Mutating a minibinder against MraZ

The target was the transcriptional regulator MraZ from Flavobacteriaceae: MEIYFSGVYNCKADAKGRVMLPVSLRNQMAPMLGNGFFIKKSYYDECLELYPKHEWESEVKKLNERLGDSRKDREFKRKFTSGLRQVEIDATGRLLIPKDVIGLVDIKKDVVLSPMDRHLEIWDKATYDGDVESSPEEREQLAYEVKYAEKPGGDVS

Starting minibinder: SPEVFLFQDVYDWSARGLVDADAVIALYFRLLEENPGKSQEEVTKEVYRIAKLAARERRAELEAAQ

Backbone model:
């Protein structure tokens, strides 16, 4: 239930949009393979997000708890769930990504699977490499500032 | 609000010792002030990406230390 994905994997998509998951990632996912998955375009980055069903259900619960029925909130909910599709990983470890979903992030042949806690990010390799290289010094400095900031008295605020 | 929902991950990461949520919020307001031509949505996304990078790196450091 509380599985945190680990590793970063270079894979290939075939002409039909199927991606063979690496063995180590399949082993991490084994307890949940029969329960289904959801895929969507990331709100934050030019990648896809793959959620085990129970993790997506948890995400929807948080969405509904924090957002109401205002026009702004309804528009955000629609944008955040844009492109949402239910998908399966078959017994041989293949994920079929629908072609319209692949097109949202321009995934070609070379794919990166990059875990983010309880879901996976799925990137086109060229896009992934470009994102890593863009403003790396500036982004790393800002990340350091928010990672190591110290609070007076050891309080958590 | 959409910003509160988006920053919920930051608070969850902070509770696990992966980022400093107060520092992330301070960065958000700093970038808003420094970039008046960017929308609130654009700044929120940028700050979220920075916090995600920080959380990912911190987790890797902690795992390597185990």
């Amino acid at each position: 239930m509380e599985i945190y994905f680990s590793g970063v994997y270079n894979c290939k998509a075939d002409a039909k949009g199927r991606v063979m998951l690496p063995v180590s990632l399949r082993n991490q996912m084994a307890p949940m393979l029969g329960n289904g998955f959801f895929i969507k375009k990331s709100y934050y980055d030019e990648c896809l997000e793959l959620y085990p069903k129970h993790e997506w259900e948890s995400e929807v619960k948080k969405l509904n708890e924090r957002l109401g029925d205002s026009r702004k909130d309804r528009e955000f909910k629609r944008k955040f769930t844009s492109g949402l599709r239910q998908v399966e990983i078959d017994a041989t470890g293949r994920l079929l990504i629908p072609k319209d979903v692949i097109g949202l992030v321009d995934i070609k042949k070379d794919v990166v699977l990059s875990p983010m806690d309880r879901h996976l990010e799925i990137w086109d390799k060229a896009t992934y490499d470009g994102d890593v290289e863009s403003s790396p010094e500036e982004r790393e400095q800002l990340a350091y500032e928010v990672k190591y900031a110290e609070k007076p008295g050891g309080d958590v605020s | 609000s959409p910003e509160v929902f988006l920053f919920q991950d930051v608070y969850d990461w902070s509770a696990r010792g992966l980022v400093d949520a107060d520092a992330v919020i301070a960065l958000y307001f700093r970038l808003l002030e420094e970039n008046p031509g960017k929308s609130q949505e654009e700044v929120t996304k940028e700050v979220y990406r920075i916090a995600k990078l920080a959380a990912r790196e911190r987790r890797a450091e902690l795992e390597a230390a185990q």

Every structure and binding effect described here was computed rather than measured.

1. The first candidate gave the binder valine in place of Trp13, glutamate in place of Asp22 and phenylalanine in place of Tyr48. Trp13 had touched the target's Met116 and Asp117, Tyr48 its Tyr44, and Asp22 nothing consistently. The short version: likely no change in binding. Val13 lost the tryptophan's contacts, while Phe48 still met Tyr44, suggesting that its ring mattered more than the hydroxyl. The starting design remained the baseline.

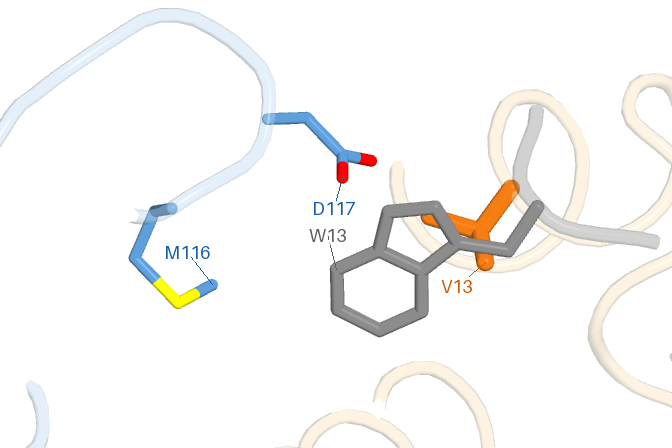
Valine in place of Trp13 near target Met116 and Asp117, with the old side chain gray, the new one orange and target residues blue. Throughout, dashed lines are the polar contacts of just the one model drawn; some don't hold up in repeat predictions, and the text doesn't count them.

2. Next came serine in place of Val24, methionine in place of Ile50 and tryptophan in place of Leu53. The originals lay against the target helix carrying Arg139, Leu142, Ala143 and Val146. Compared with the baseline, this set was predicted to preserve affinity, and it was not kept. Ser24 only grazed Val146, but Met50 reached Arg139 and Trp53 found target Val132, perhaps offsetting the loss.

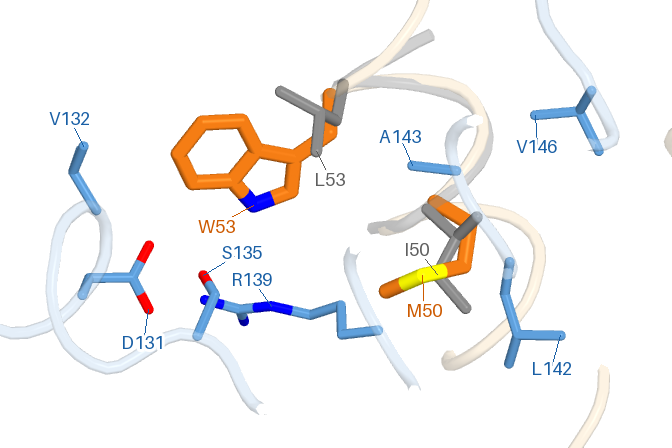
Methionine in place of Ile50 and tryptophan in place of Leu53, with target Val132, Arg139 and Leu142.

3. This candidate had arginine in place of Glu3, lysine in place of Glu41, glutamate in place of Tyr48 and histidine in place of Arg58. The glutamates had paired with target Lys72 and Lys79, while Tyr48 and Arg58 touched target Tyr44 and Lys147. With these introduced, predicted affinity fell sharply. No reliable bound arrangement emerged. Positive charges facing lysines may have contributed, but no mutation could be singled out.

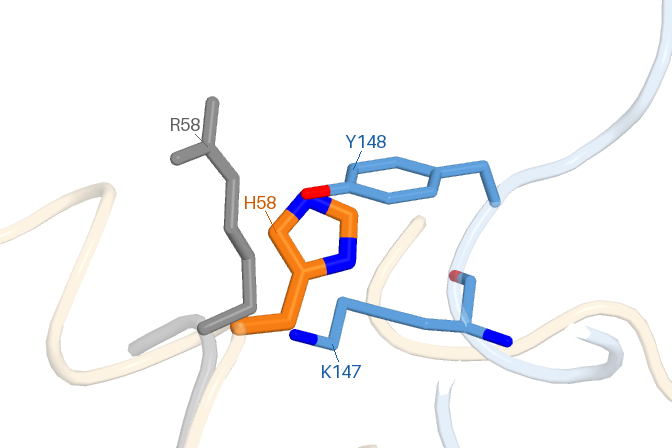
Histidine in place of Arg58, with target Lys147 and Tyr148.

4. Methionine went in place of both Asp22 and Ala23, leucine in place of Lys45 and lysine in place of Glu57. Ala23 had touched target Val146, Lys45 target Tyr43, and Glu57 had paired with target Lys147 while sitting near Glu140. Affinity was expected to stay put, so the baseline stood. Leu45 met both Tyr43 and Tyr44, and Lys57 paired with Glu140, but binder Glu41 lost its salt bridge. Gains and losses may have cancelled.

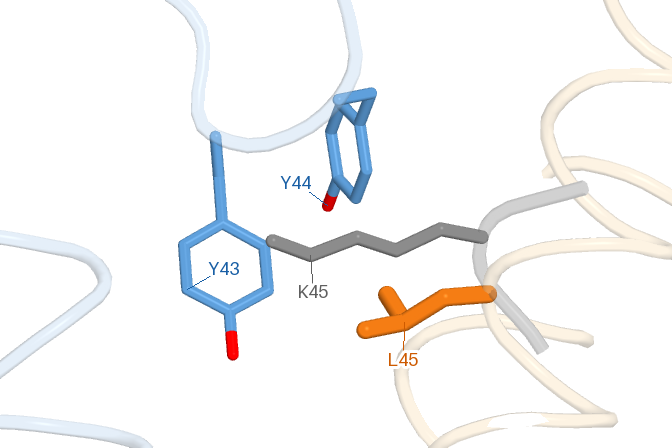
Leucine in place of Lys45, with target Tyr43 and Tyr44.

5. Glutamine in place of Glu57 was tried alone, at the spot between target Glu140 and Lys147. Binding-wise, this variant was predicted to be improved, and it became the baseline. Gln57 hydrogen-bonded to both residues. An amide can donate and accept hydrogen bonds, so it probably suited these oppositely charged neighbors without repelling either.

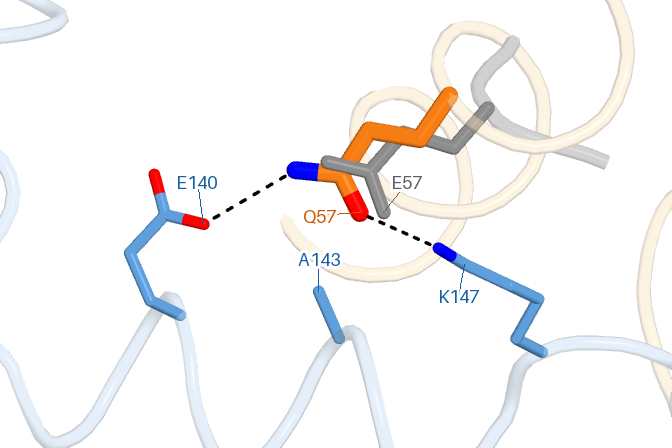
Glutamine in place of Glu57, with target Glu140, Ala143 and Lys147.

6. Arginine in place of Asp9 removed an acid lying near the target's acidic Glu59 and Asp117. The short version: binding likely unchanged. Arg9 hydrogen-bonded to target Tyr51, but the binder's N-terminus lost contacts with target Arg66 and Leu67, possibly offsetting that benefit. The mutation was not kept.

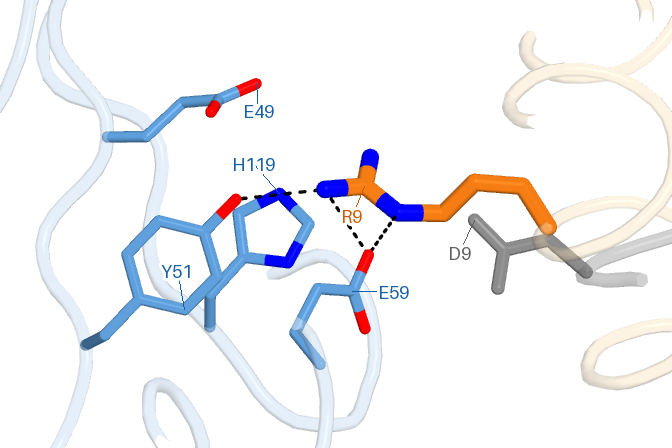
Arginine in place of Asp9, with target Tyr51 and Glu59.

7. The mutations here were isoleucine in place of Ala23, asparagine in place of Arg49 and tyrosine in place of Ala54. Arg49 had formed salt bridges with target Asp45 and Asp131, and the alanines had sat against target Val146 and Ala143, respectively. This combination was predicted to reduce affinity greatly. The binder shifted, Asn49 made no salt bridges, and a backbone hydrogen bond to Val146 disappeared. Lost charge pairing and added bulk were both plausible causes.

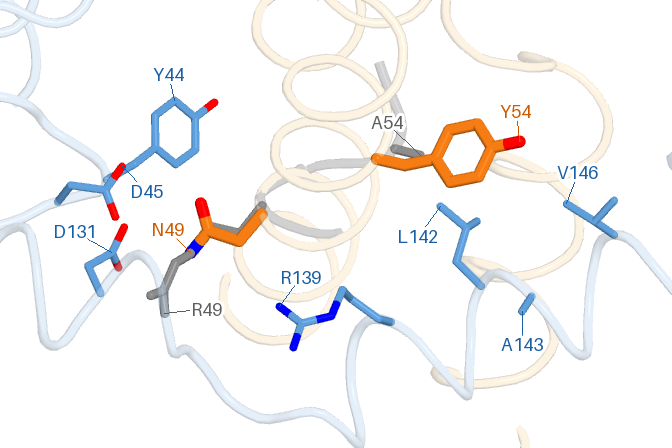
Asparagine in place of Arg49 and tyrosine in place of Ala54, with target Asp45, Asp131, Leu142 and Ala143.

8. Tryptophan in place of Glu41 replaced a residue that hydrogen-bonded to target Tyr43 and paired with target Lys79. With it introduced, modelled affinity fell. Trp41 rested against Tyr43 and target Phe76, but aromatic contact apparently did not repay the lost polar interactions.

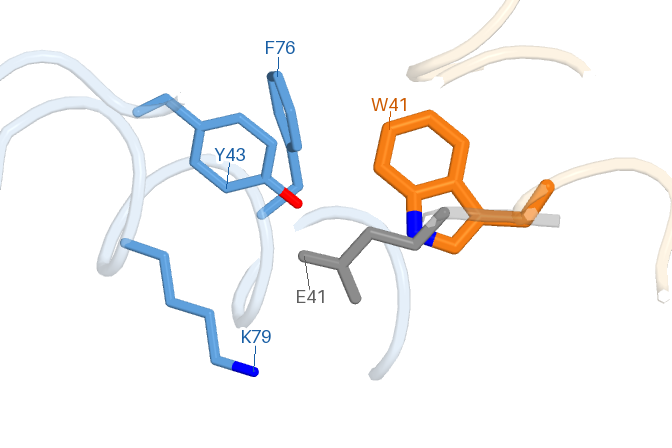
Tryptophan in place of Glu41, with target Tyr43, Phe76 and Lys79.

9. Tyrosine went in place of Arg30, the salt-bridge partner of target Glu145. Affinity was expected to decrease. Tyr30 found no lasting contact, so the likely cost was a charge pair lost with nothing in return.

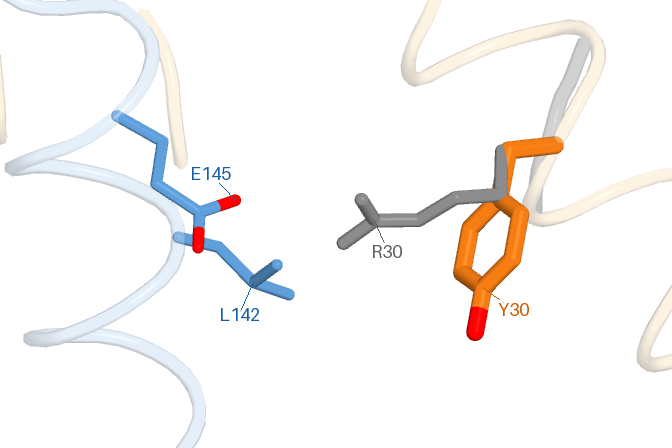
Tyrosine in place of Arg30, with target Leu142 and Glu145.

10. This candidate combined aspartate in place of Glu3, threonine in place of Arg16 and methionine in place of Ile50. Glu3 had paired with target Lys72, Arg16 with target Asp117, and Ile50 had touched target Arg139, Leu142 and Ala143. Predicted binding was badly impaired. Asp3 and Thr16, both shorter than the originals, lost their partners, and Met50 kept only Leu142. Methionine had been tolerated in candidate 2, which cast some suspicion on the lost salt bridges.

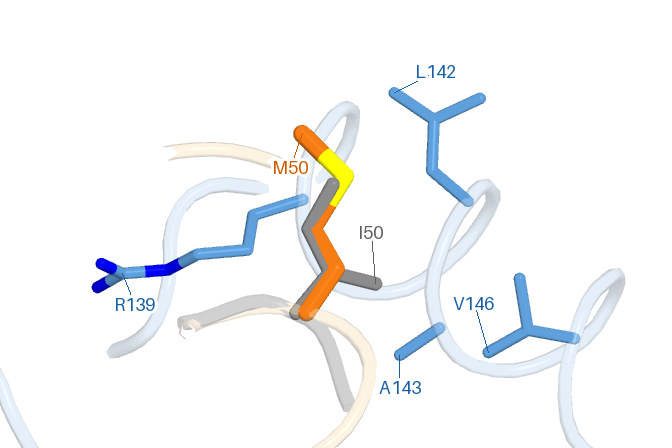
Methionine in place of Ile50, with target Arg139, Leu142 and Ala143.

11. The binder received leucine in place of Val4, aspartate in place of Tyr11, asparagine in place of Asp20 and arginine in place of Glu63. Only Asp20 had been firmly engaged, through a backbone hydrogen bond to target Val146. The short version: likely better binding, and all four entered the baseline. Asn20 kept that bond and the other three still made little or no contact, so their own contacts did not explain the gain. Elsewhere, binder Arg58 reached target Tyr148 and binder Arg59 paired with target Asp117.

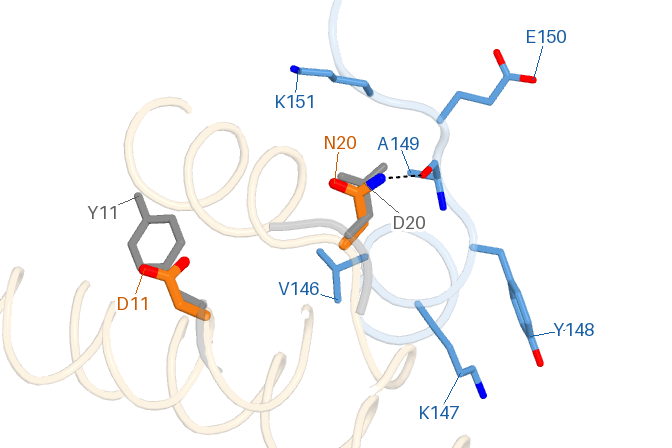
Asparagine in place of Asp20 and aspartate in place of Tyr11, with the target stretch from Val146 to Lys151.

12. Aspartate in place of Gln57 changed the residue linking target Glu140 and Lys147. Compared with the baseline, it was predicted to reduce affinity. Asp57 lost the hydrogen bonds and only brushed Lys147. It was probably too short, and it brought a negative charge back toward Glu140.

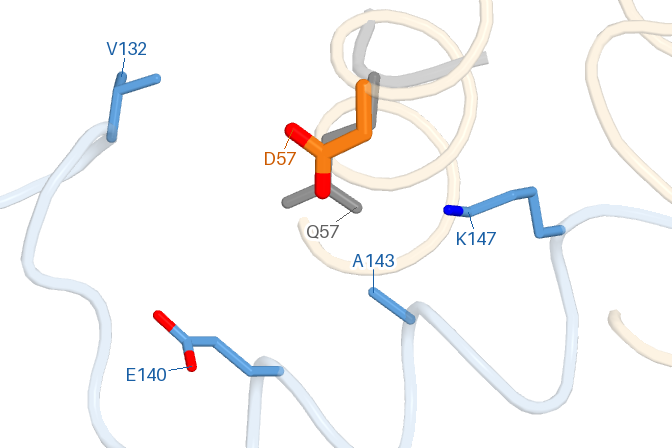
Aspartate in place of Gln57, with target Glu140 and Lys147.

13. Phenylalanine went in place of Arg58, which lay along target Lys147 and Tyr148. With this mutation, predicted affinity fell steeply. Phe58 touched the same residues, so local contacts offered little explanation. Farther away, the binder's first helix and N-terminus lost polar links to target Arg66 and Lys72, hinting at a wider disturbance.

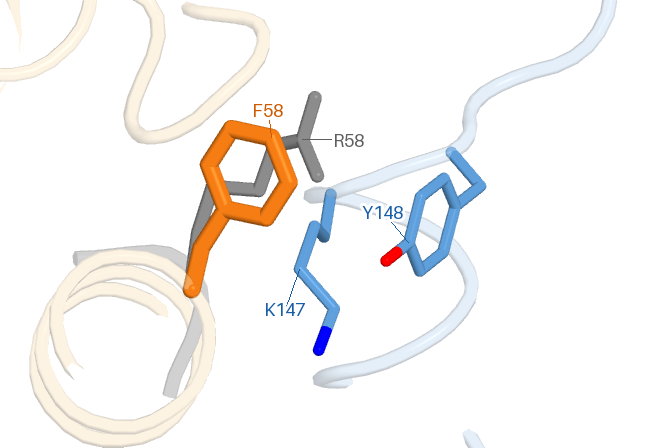
Phenylalanine in place of Arg58, with target Lys147 and Tyr148.

14. This candidate had methionine in place of Gln8, arginine in place of Asp9 and valine in place of Ile50. Gln8 had touched target Lys62 and Arg66, Asp9 sat near target Glu59, and Ile50 met target Arg139, Leu142 and Ala143. Affinity was expected to increase, and the set became the baseline. The binder shifted, with Met8 against target Leu63, Arg66 and Phe80, Arg9 bonded to target Tyr51 and Glu59, and Val50 still on Leu142 and Ala143. Arg9 alone had been neutral earlier, so the added hydrophobic contact and new salt bridge may have worked together.

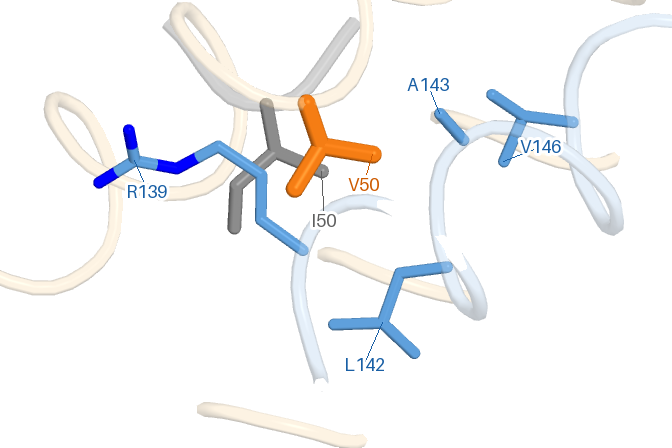
Valine in place of Ile50, with target Arg139, Leu142 and Ala143.

15. Starting residues returned: glutamine in place of Met8, aspartate in place of Asn20, isoleucine in place of Val50 and glutamate in place of Gln57. The outgoing residues had contacted target Phe80, Tyr148, Leu142 and Glu140, respectively, among others. Binding-wise, the variant was predicted to be severely impaired. Gln8 missed Phe80, Asp20 lost the hydrogen bond to Tyr148's backbone, and Glu57 again faced Glu140's like charge. That agreed with candidate 5, though the blame could not be apportioned.

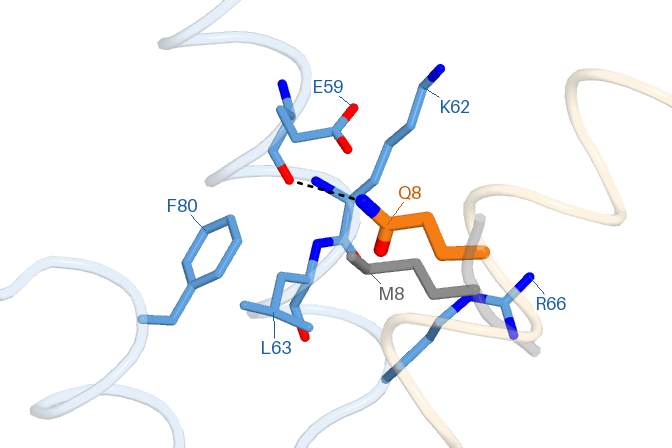
Glutamine in place of Met8, with target Lys62, Leu63, Arg66 and Phe80.

16. Tyrosine went in place of Met8, Arg56 and Arg59, and lysine in place of Tyr48. Met8 had sat by target Leu63 and Phe80, the arginines had paired with target Glu121 and Asp117, and Tyr48 had leaned on target Tyr44. The short version: likely much worse binding. The binder moved, Tyr8 landed on target Leu67 and Phe76, and Lys48 scarcely reached Tyr44. Tyr56 and Tyr59 made hydrogen bonds, but these perhaps could not replace salt bridges on this acidic surface.

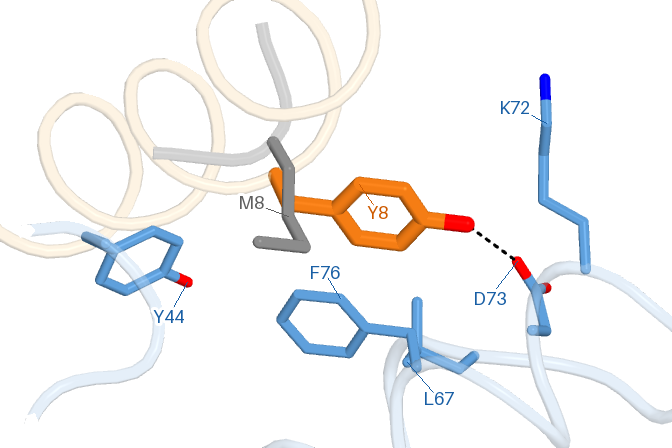
Tyrosine in place of Met8 with target Leu67, Asp73 and Phe76, the old binder overlaid on the new pose.

17. Lysine went in place of Ala23, which rested on target Val146. Compared with the baseline, it was predicted to reduce affinity. Lys23 kept that contact and hydrogen-bonded to the backbone of target Tyr148, while binder Met8 lost target Phe80. Methionine had been tolerated here in candidate 4, so charge beside a hydrophobic residue seemed a likelier problem than length.

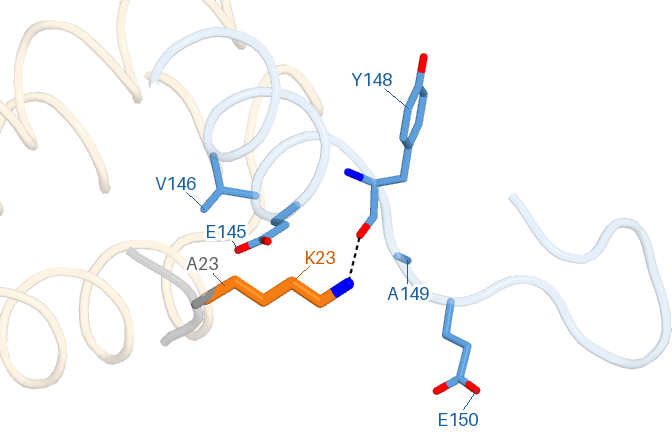
Lysine in place of Ala23, with target Val146 and Tyr148.

18. The mutations were leucine in place of Phe5, isoleucine in place of Ala54, tyrosine in place of Gln57 and glutamate in place of Gln66. Phe5 had nestled among target Tyr43, Tyr44, Phe76 and Phe80. Ala54 and Gln57 had both touched target Lys147, while Gln66 was hardly involved. With these introduced, computed affinity dropped sharply. Leu5 lost Phe76 and Tyr57 lost the glutamine's hydrogen bonds. Either could have contributed, as could the bulkier Ile54, which now also reached target Val146.

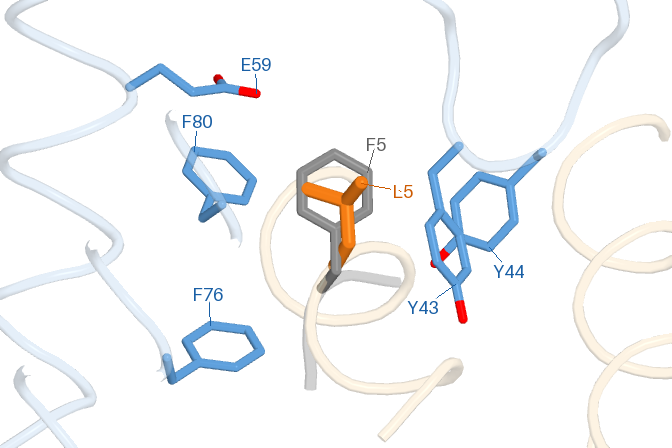
Leucine in place of Phe5, with target Tyr43, Tyr44, Phe76 and Phe80.

19. Histidine went in place of Tyr48, the neighbor of target Tyr44. Affinity was expected to decrease. His48 still met Tyr44, but binder Phe5 lost target Tyr43 and binder Met8 lost target Phe80. Since phenylalanine had been tolerated here, while glutamate and lysine appeared only in poorly predicted combinations, the position probably preferred a larger, less polar ring.

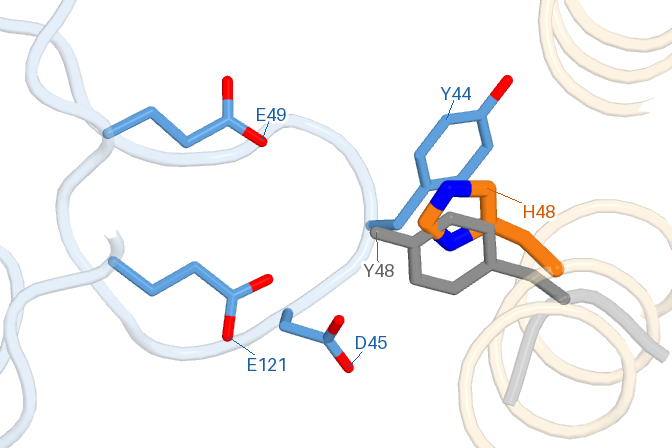
Histidine in place of Tyr48, with target Tyr44 and Asp45.

Candidate 14 was the best overall, with far better predicted binding than the start and a confidently modelled interface. It carried Leu4, Met8, Arg9, Asp11, Asn20, Val50, Gln57 and Arg63: SPELFLFMRVDDWSARGLVNADAVIALYFRLLEENPGKSQEEVTKEVYRVAKLAARQRRAELRAAQ

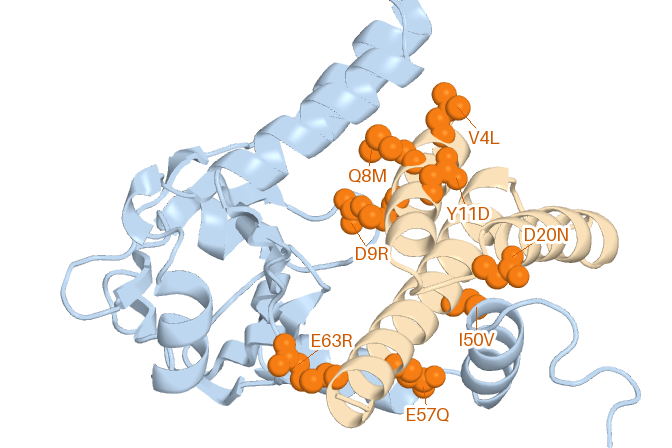
The final complex, with the target pale blue, the binder pale orange and side chains that differ from the start as orange spheres.

The predictions favored hydrophobic binder residues against the target's Tyr43, Tyr44, Leu63, Phe76 and Phe80: phenylalanine at 5, methionine at 8 and tyrosine or phenylalanine at 48. Along target Leu142, Ala143 and Val146, the best design used compact nonpolar residues at 23, 50 and 54. Around these patches, the predictions favored binder arginines facing target acids, with 30 at Glu145 and, on evidence from combined mutations, 9 at Glu59, 16 and 59 at Asp117, 49 at Asp45 and 56 at Glu121. Single mutations supported keeping binder Glu41 and Arg58, and placing a neutral glutamine at 57 between target Glu140 and Lys147. The changes to avoid were acids at 57, lysine at 23, histidine at 48 and aromatic rings replacing the charged residues at 30, 41 or 58.